The target is pyridoxal phosphate biosynthetic protein PdxA from Prevotellaceae.

Target sequence: MDDNKLRIAITQGDANGIGLELIFKTFASPEMFELCTPIIYGSPKVAAYHKKALNLDVNFSIIQHANEAKPERLNLLAISDEEVKIEFGTPNEAAAALARKAIDRAVADCKAGIVNAIVNAPISEKHFFAAQEHPLSLSQYIAKQLGETGETLEMWLNECLRITTLSGELAIKDVANEITKERIESTVRLLHNSLCRDFMISIPRVAVLALNPTLEDQPCKEEQEVISPAIKQLIAEGYTAFGPYQADSFFGNREFDTFDAVLAMYHDQAMIPFKALSCEGGVRLITGLSAVVTSTDDEALDGKAGQGVSNEIAFRHAIYLALDVYRNRKAYDQPYKNPLKKLYHEKRDESDKVRFNVTKKKESNEEQQSK

Starting minibinder sequence: MSEKEKEFQRALRRVRRFGRREGAEDEFEEAYRAGVASGDLDAFIDYLRAFSRRHREYRAAMQLYVDLAAARAK

Modelled complex:
């Protein structure tokens, strides 16, 4: 019912990348201003360069502080007035430093309560942290800037699938060593909490994939000694976890349609089917943080930079996700303010049980059906 | 099919799922069929905009309107 427009901090991403193209194309649709008050955290000189180079018909108002942001317009918070040479598709330290400044300022403003959520335009994570001997992941970096030491989880979303991975980007030979009962249990607990709080799913169903195929109708060591015992422990604790499932048949038969999220054991086990099912790109949520943080799975420097051909649909949906997660967390954390609305909201989130309309088929029936 | 048409068709499929999920299936399906029958979905997009403004608690309706409006503009 509250008609206030949320302030969304949008970091510009890599100055040589596609980030500002995605942002400008998104807010070329004036309808976006009915959803939020956008604030780009970036360089006015970099933004002006991208606008001109790509011949994009969009305007922005330069501000110095987030509380100056005006609704119904694209605001740009100037994080730097330094000259930055733009070379589309080319990594360099100046671009990485500017991306860090944008994220740092957005995190500070979100921590201070001035903005409601953070949406990151694409960065090159390799070059973002190149000066560090032990580079952090983006999620670790943001947690550090928030002053937080809790576990975080990266979730990838499209229209078909919510999926996360147990291990990061590892050489395949190292994956099995990172699969432990404790990590599976902690990851599923965090995923369950996110499904409840970020997505308002009352009893979330989580599918856990097997690492290995079945050999001679026998489960492998990892399934027998680690994954299955972790699932049994989670069930004993009251979590609705299922598996382990053979990944090839799981995705091949679309078994994910009956689950709210999937836990994969390694990077490519998740990312290959996720990207094959997405077609238009996906969205990422970093959960476990006090701030709402979303992004896309776009590559900042993938050779499309400067060509004006980047598709902003996933970026627009990253903004939608940030808005939804912020509001869901607020409603979940404050049940006494909206007791009937919280109960009603949960029914709405499960409305995929609502039957397909039969005046095309069955409009008289009260059954649930999803399509 | 062009990229514009592909985006528009995906947005329309989301509209049908939304109507089913939110318990407004009859209303959205009727408006959708009227748009298809007319050969132009402008009337449905206008309906969805009006619906989302009346029912701001249904956040996905405004998002679907924005998707359709963006697809149309391309």
């Amino acid at each position: 019912m509250d008609d206030n427009k949320l302030r969304i901090a949008i970091t510009q991403g890599d100055a040589n990348g596609i980030g500002l193209e995605l942002i400008f194309k998104t807010f070329a649709s004036p309808e976006m201003f009915e959803l939020c008050t956008p604030i780009i955290y970036g360089s006015p000189k970099v933004a002006a360069y991208h606008k001109k180079a790509l011949n994009l018909d969009v305007n922005f108002s330069i501000i110095q502080h987030a509380n100056e942001a005006k609704p119904e317009r694209l605001n740009l918070l100037a994080i730097s007035d330094e000259e930055v040479k733009i070379e589309f598709g080319t990594p360099n330290e100046a671009a990485a430093a500017l991306a860090r400044k944008a994220i740092d300022r957005a995190v500070a403003d979100c921590k201070a309560g001035i903005v409601n959520a953070i949406v990151n335009a694409p960065i090159s994570e390799k070059h973002f942290f190149a000066a560090q001997e032990h580079p952090l992941s983006l999620s670790q970096y943001i947690a550090k800037q928030l002053g937080e030491t809790g576990e975080t989880l990266e979730m990838w979303l499209n229209e078909c699938l919510r999926i996360t991975t147990l291990s990061g980007e590892l050489a395949i030979k190292d994956v099995a060593n990172e699969i432990t009962k404790e990590r599976i249990e902690s990851t599923v607990r965090l995923l369950h909490n996110s499904l409840c709080r970020d997505f308002m799913i009352s009893i979330p169903r989580v599918a856990v994939l097997a690492l290995n195929p079945t050999l001679e109708d026998q489960p492998c060591k990892e399934e027998q000694e680690v994954i299955s015992p972790a699932i049994k422990q989670l069930i004993a604790e009251g979590y609705t976890a299922f598996g382990p499932y053979q990944a090839d048949s799981f995705f091949g038969n679309r078994e994910f349609d009956t689950f709210d999220a999937v836990l994969a054991m390694y990077h490519d086990q998740a990312m290959i089917p996720f990207k094959a099912l997405s077609c238009e790109g996906g969205v990422r949520l970093i959960t476990g943080l006090s701030a709402v943080v979303t992004s896309t799975d776009d590559e900042a420097l993938d050779g499309k930079a400067g060509q004006g051909v980047s598709n902003e649909i996933a970026f627009r949906h990253a903004i939608y996700l940030a808005l939804d997660v912020y509001r869901n967390r607020k409603a979940y954390d404050q049940p006494y303010k909206n007791p009937l609305k919280k109960l009603y909201h949960e029914k709405r989130d499960e409305s995929d049980k609502v039957r397909f309309n039969v005046t095309k088929k069955k409009e008289s029936n009260e059954e649930q059906q999803s399509k | 099919m062009s990229e514009k048409e592909k985006e528009f068709q995906r947005a329309l499929r989301r509209v049908r799922r939304f109507g089913r999920r939110e318990g407004a299936e009859d209303e959205f399906e009727e408006a959708y069929r009227a748009g298809v029958a007319s050969g132009d979905l402008d009337a449905f997009i206008d309906y969805l905009r009006a619906f989302s403004r009346r029912h701001r608690e249904y956040r996905a309706a405004m998002q679907l309107y924005v998707d359709l409006a963006a697809a149309r503009a391309k």

All structures and binding outcomes here are model predictions, so experiments could tell a different story.

Mutating the binder from R to N at position 21 should make binding no different. Neither side chain has a lasting contact with the target from this spot in helix 1, so the lost charge breaks no interaction, although the binder docks differently. The starting design remains the baseline, the best design so far.

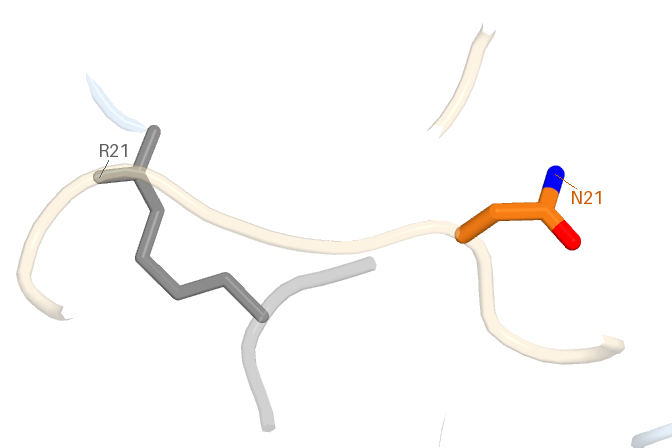
R to N at position 21, with the old side chain gray and the new one orange; target residues, blue in close-ups, are too distant to appear here. Each close-up shows one of several predicted models, with close polar atoms joined by dashes; some don't hold up in repeat predictions, and the text doesn't count them.

The variant with E to A at position 29 is predicted to bind about as strongly as the baseline. The pose changes here too, but this helix 2 position engages the target with neither glutamate nor alanine. The mutation is not kept.

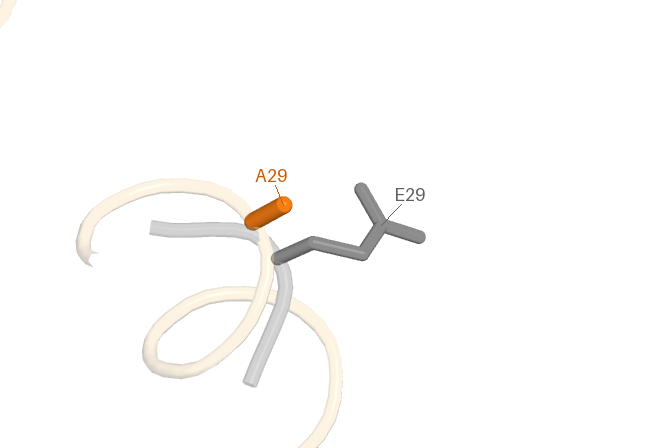
E to A at position 29, with no target residue near enough to draw.

R to W at position 17 with R to E at position 59: a much worse binder, by prediction. In the baseline, R17 in helix 1 grazes the target's E159, while R59 in helix 4 rests against target R327 and hydrogen bonds to N328. The variant cannot be placed reliably, so there are no new contacts to read. The bulky indole, the charge reversal or both could be responsible, and both are dropped.

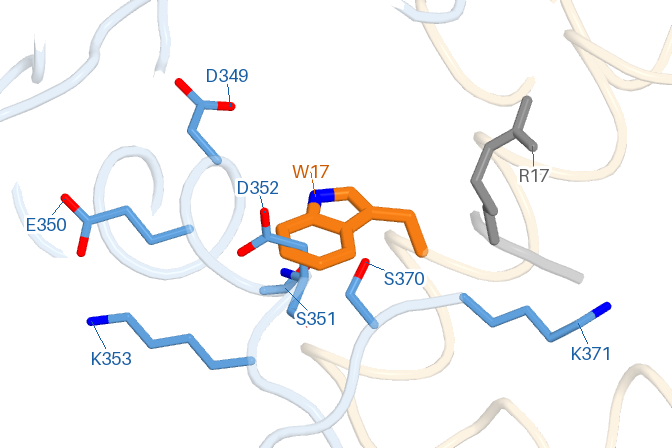
R to W at position 17, overlaid on the earlier pose near target residues D349 to K353, S370 and K371.

Combining E to F at position 29, Q to M at position 63 and V to A at position 66 appears to impair modelled binding severely. On helix 4, the baseline's Q63 hydrogen bonds to target D324, and its V66 nestles among target E31, M32, L35 and Y320. No dependable pose emerges for the variant. Alanine may underfill that largely hydrophobic patch, and methionine lacks glutamine's amide, but the effects cannot be separated. The baseline stands.

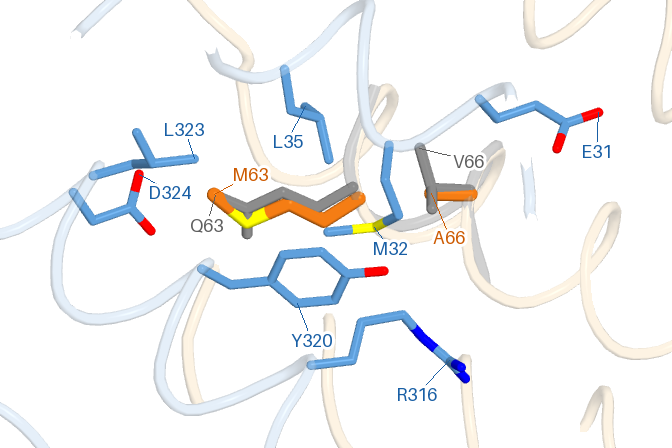
V to A at position 66 and Q to M at position 63, with target residues including M32, L35, Y320 and D324.

Against the baseline, the variant with E to D at position 29, R to K at position 33 and V to T at position 66 loses heavily on predicted affinity. Its placement is uncertain, and it is discarded. Of these binder positions, only 66 has steady target contacts beforehand. Threonine is about valine's size but swaps a methyl for a hydroxyl, which plausibly suits the target's M32 and L35 poorly.

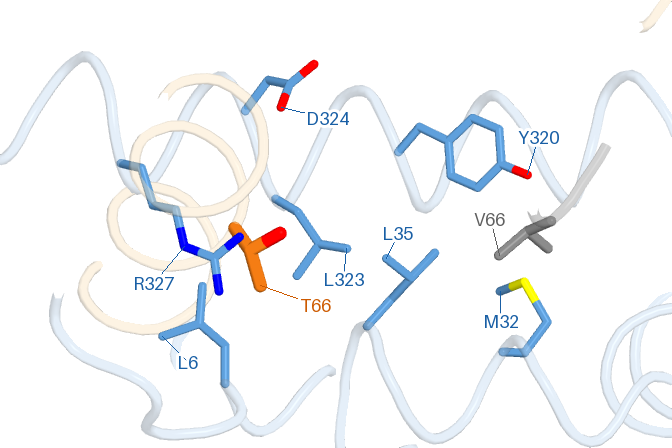
V to T at position 66, overlaid on the earlier pose near target M32, L35, Y320 and L323.

Adding E to K at position 3, D to E at position 26 and V to F at position 66 should make binding far weaker. Binder positions 3 and 26 have no stable target partners in the baseline, and the variant finds no trustworthy pose. Phenylalanine keeps position 66 hydrophobic, so its ring may simply be too large, though the other mutations could contribute. None is kept.

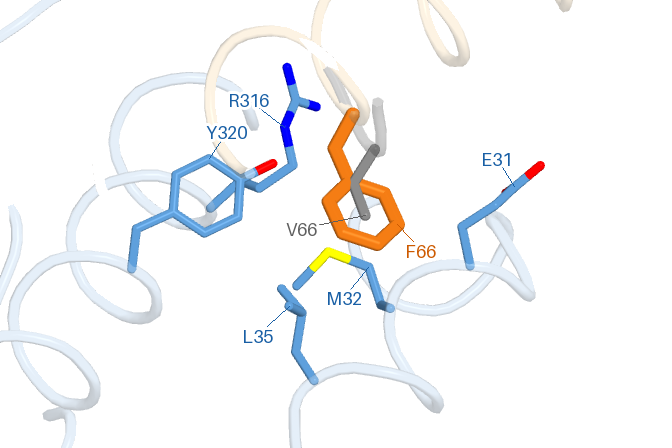
V to F at position 66, among target E31, M32, L35, R316 and Y320.

With A to I at position 11, A to L at position 24 and R to P at position 59, the binder is predicted to hold the target more strongly than the baseline does. Positions 11 and 24 make no steady contact before or after. P59 gives up arginine's hydrogen bond to target N328 and only brushes D324 and R327, so the contacts don't explain the gain. Proline may suit the beginning of helix 4, or the larger hydrophobics may firm up the fold. The pose shifts, and this becomes the baseline.

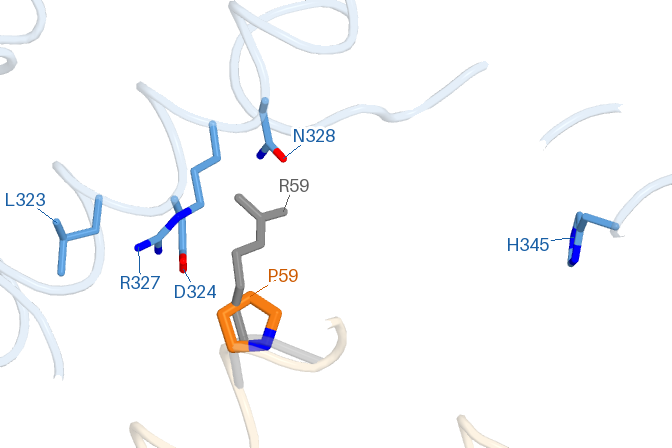
R to P at position 59, with target residues including D324, R327 and N328.

M to R at position 62 with Q to Y at position 63: a better binder in the prediction. The binder's M62 lay against target L35, whereas R62 forms a salt bridge with target D324. Y63 retains glutamine's contact with target Y320 and its hydrogen bond to D324, and it also reaches L35. Tyrosine thus seems to cover the hydrophobic surface that methionine leaves while still serving as a polar partner.

As the pose adjusts, binder E7 gains a hydrogen bond to target N311, and binder R14 and R49 pair with target E280 and E31, respectively. Both mutations carry forward.

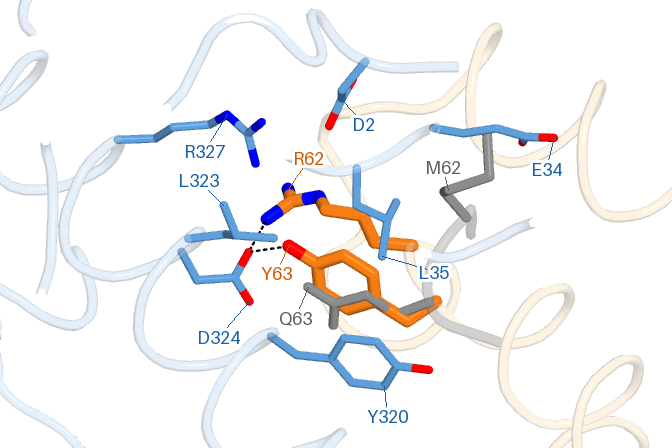
Q to Y at position 63 and M to R at position 62, near target L35, Y320, D324 and R327.

Reverting I to A at position 11, L to A at position 24 and Y to Q at position 63 appears to impair predicted binding. The binder's Q63 still hydrogen bonds to target D324 but misses L35, which binder R62 now touches. A11 loses isoleucine's light contact with target E280 and I313, and binder R10 and R14 lose their salt bridges to E280. This fits a useful role for tyrosine without isolating it. The baseline is unchanged.

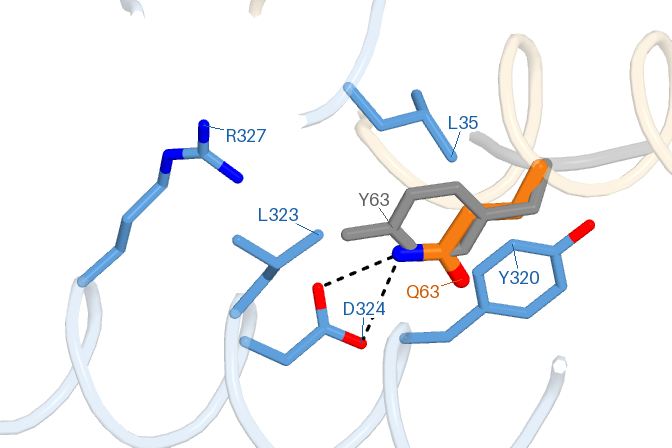
Y to Q at position 63, with target L35, Y320, L323, D324 and R327.

The variant with A to D at position 60 beats the baseline on computed affinity. Neither residue contacts the target consistently, so direct interactions offer no explanation. Aspartate often stabilizes the first turn of a helix, which might apply to helix 4, and the pose also shifts. D60 joins the baseline.

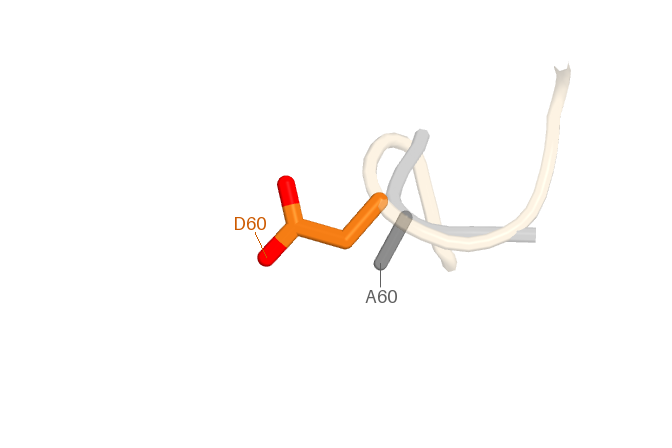
A to D at position 60, with no target residue within drawing range.

Introducing I to V at position 11, Y to M at position 63 and K to E at position 74 should weaken binding greatly. V11 loses isoleucine's packing against target I313. M63 still lies against target Y320 and D324, but without the L35 contact or the hydrogen bond to D324. E74 gives up lysine's salt bridge to target E312. Other salt bridges form and break as the binder moves, apparently without making up the difference, and the variant is rejected.

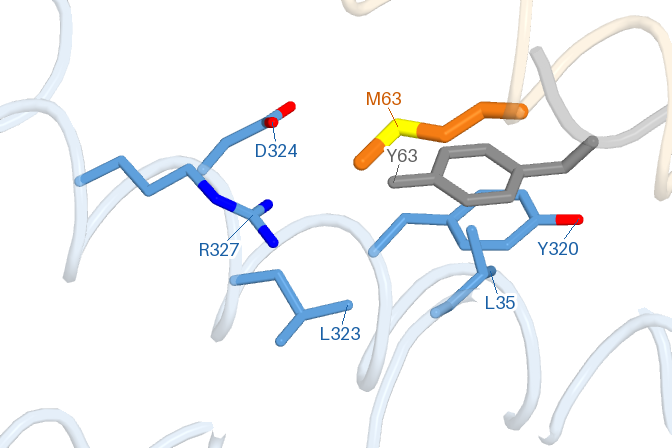
Y to M at position 63, beside target L35, Y320, L323, D324 and R327.

The variant with K to R at position 4, Y to R at position 32 and R to M at position 49 is expected to bind more strongly than the baseline. None of the new side chains holds a target contact, and in helix 3, M49 actually gives up arginine's salt bridges to target E31 and E34. The benefit may be indirect: in the shifted pose, binder R10 settles against target C279, and binder R62 switches from target D324 to D3. All three mutations are kept, with no way to credit just one.

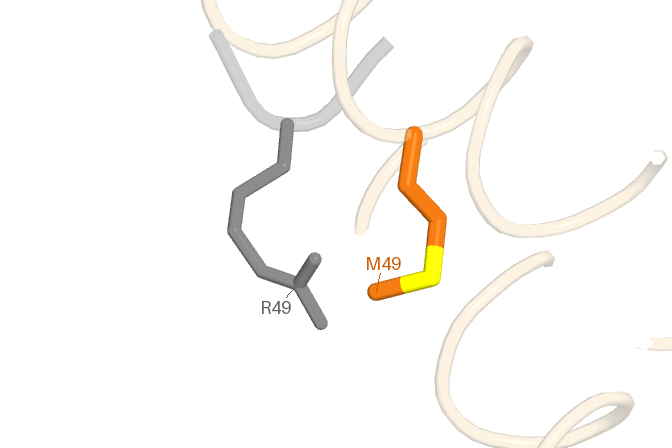
R to M at position 49, with no target residue close enough to show.

D to W at position 67: a far worse predicted binder. On helix 4, D67 forms a salt bridge with target R316 and hydrogen bonds to H317 and Y320. Tryptophan replaces that compact carboxylate with a large neutral ring, and no reliable pose results. This single mutation points clearly to position 67, although lost bonds and crowding are both plausible causes. D67 stays.

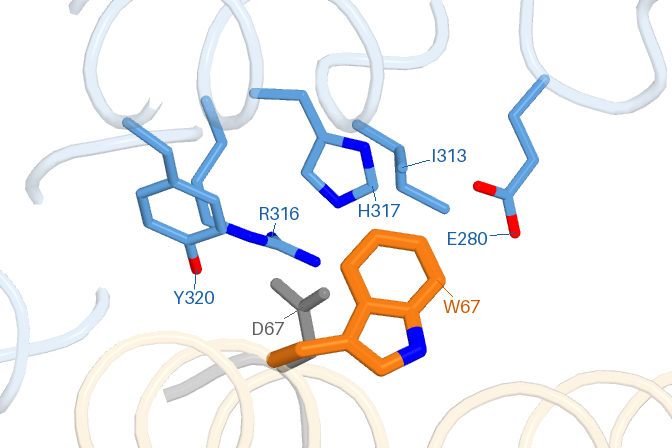
D to W at position 67, overlaid on the earlier pose with target E280, I313, R316, H317 and Y320.

Together, Y to F at position 65, A to V at position 69 and K to E at position 74 appear to impair computed binding sharply. Binder positions 65 and 69 still lean on target E31, but E74 puts a negative charge near target E312, which lysine had lightly touched. Binder E7 also loses contact with target I313, and binder V66 with target Y320. Repulsion is a reasonable suspect, though it isn't tested alone. The baseline holds.

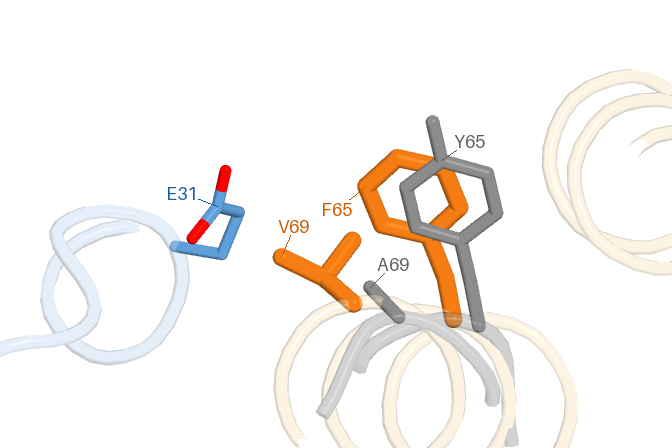
Y to F at position 65 and A to V at position 69, next to target E31.

Against the baseline, the variant with R to T at position 17 ties on predicted affinity. The binder's arginine only skims target E159 and threonine has no lasting contact, which suggests that this interaction contributes little. R17 is retained.

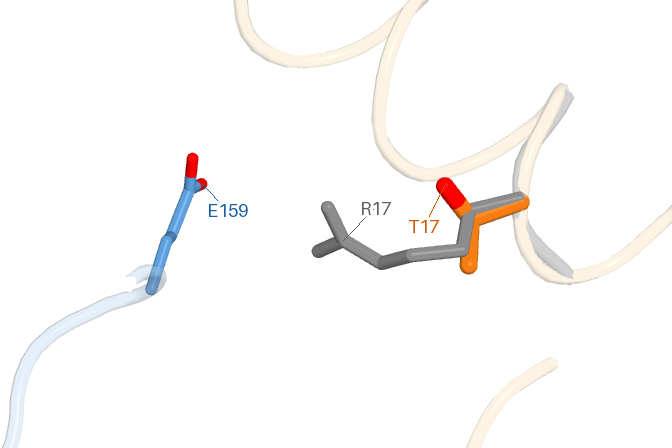
R to T at position 17, shown with target E159.

Adding V to L at position 66 and K to R at position 74 should make binding weaker. L66 touches the same target residues as valine, but the pose shifts and binder A69 comes away from target E31, perhaps because leucine needs more room. R74 forms a salt bridge with target E312 while also approaching the positive R316. Either mutation could carry the cost, and neither is adopted.

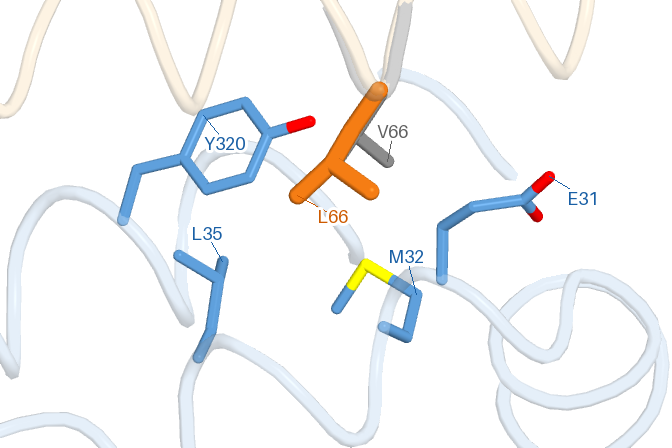
V to L at position 66, among target E31, M32, L35 and Y320.

The best design overall is the baseline established by the mutations at positions 4, 32 and 49. It differs from the start by R4, I11, L24, R32, M49, P59, D60, R62 and Y63, and it is predicted to bind far better, with a confidently modelled interface.

Final sequence: MSEREKEFQRILRRVRRFGRREGLEDEFEEARRAGVASGDLDAFIDYLMAFSRRHREYPDARYLYVDLAAARAK

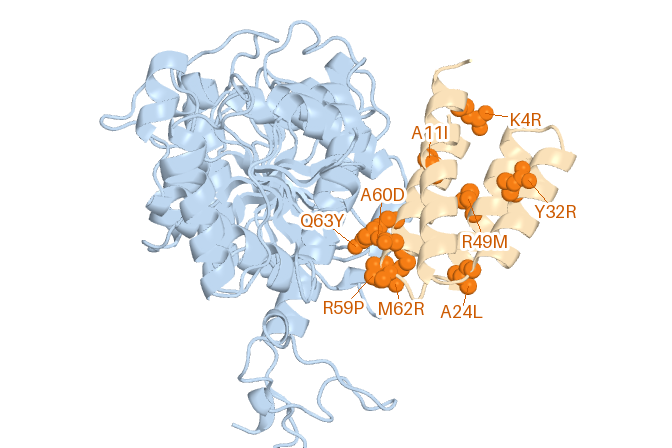
The final complex, with the target pale blue, the binder pale orange and side chains that differ from the start as orange spheres.

For this target, the predictions favor an interface carried by binder helix 4. Position 63 does best with tyrosine, which spans target L35, Y320 and D324 and hydrogen bonds to D324 and R327. Position 66 favors a compact hydrophobic valine against target E31, M32, L35 and Y320. Position 67 favors a small acidic side chain facing target R316, H317 and Y320. Around that core, binder Y65 and A69 rest on target E31, binder E7 rests on target I313, and binder arginines 10, 53 and 62 pair with target E280, E34 and D3, respectively. D60 is favored too, despite ending up near the like charge of target D324.

The predictions argue against tryptophan at binder position 67. With less certainty, because these mutations come in combinations, they also disfavor smaller, larger or polar replacements for V66, giving up Y63, glutamate at position 74, and W17 together with E59. Binder positions with little direct contact are still worth varying, since several predicted gains come from them.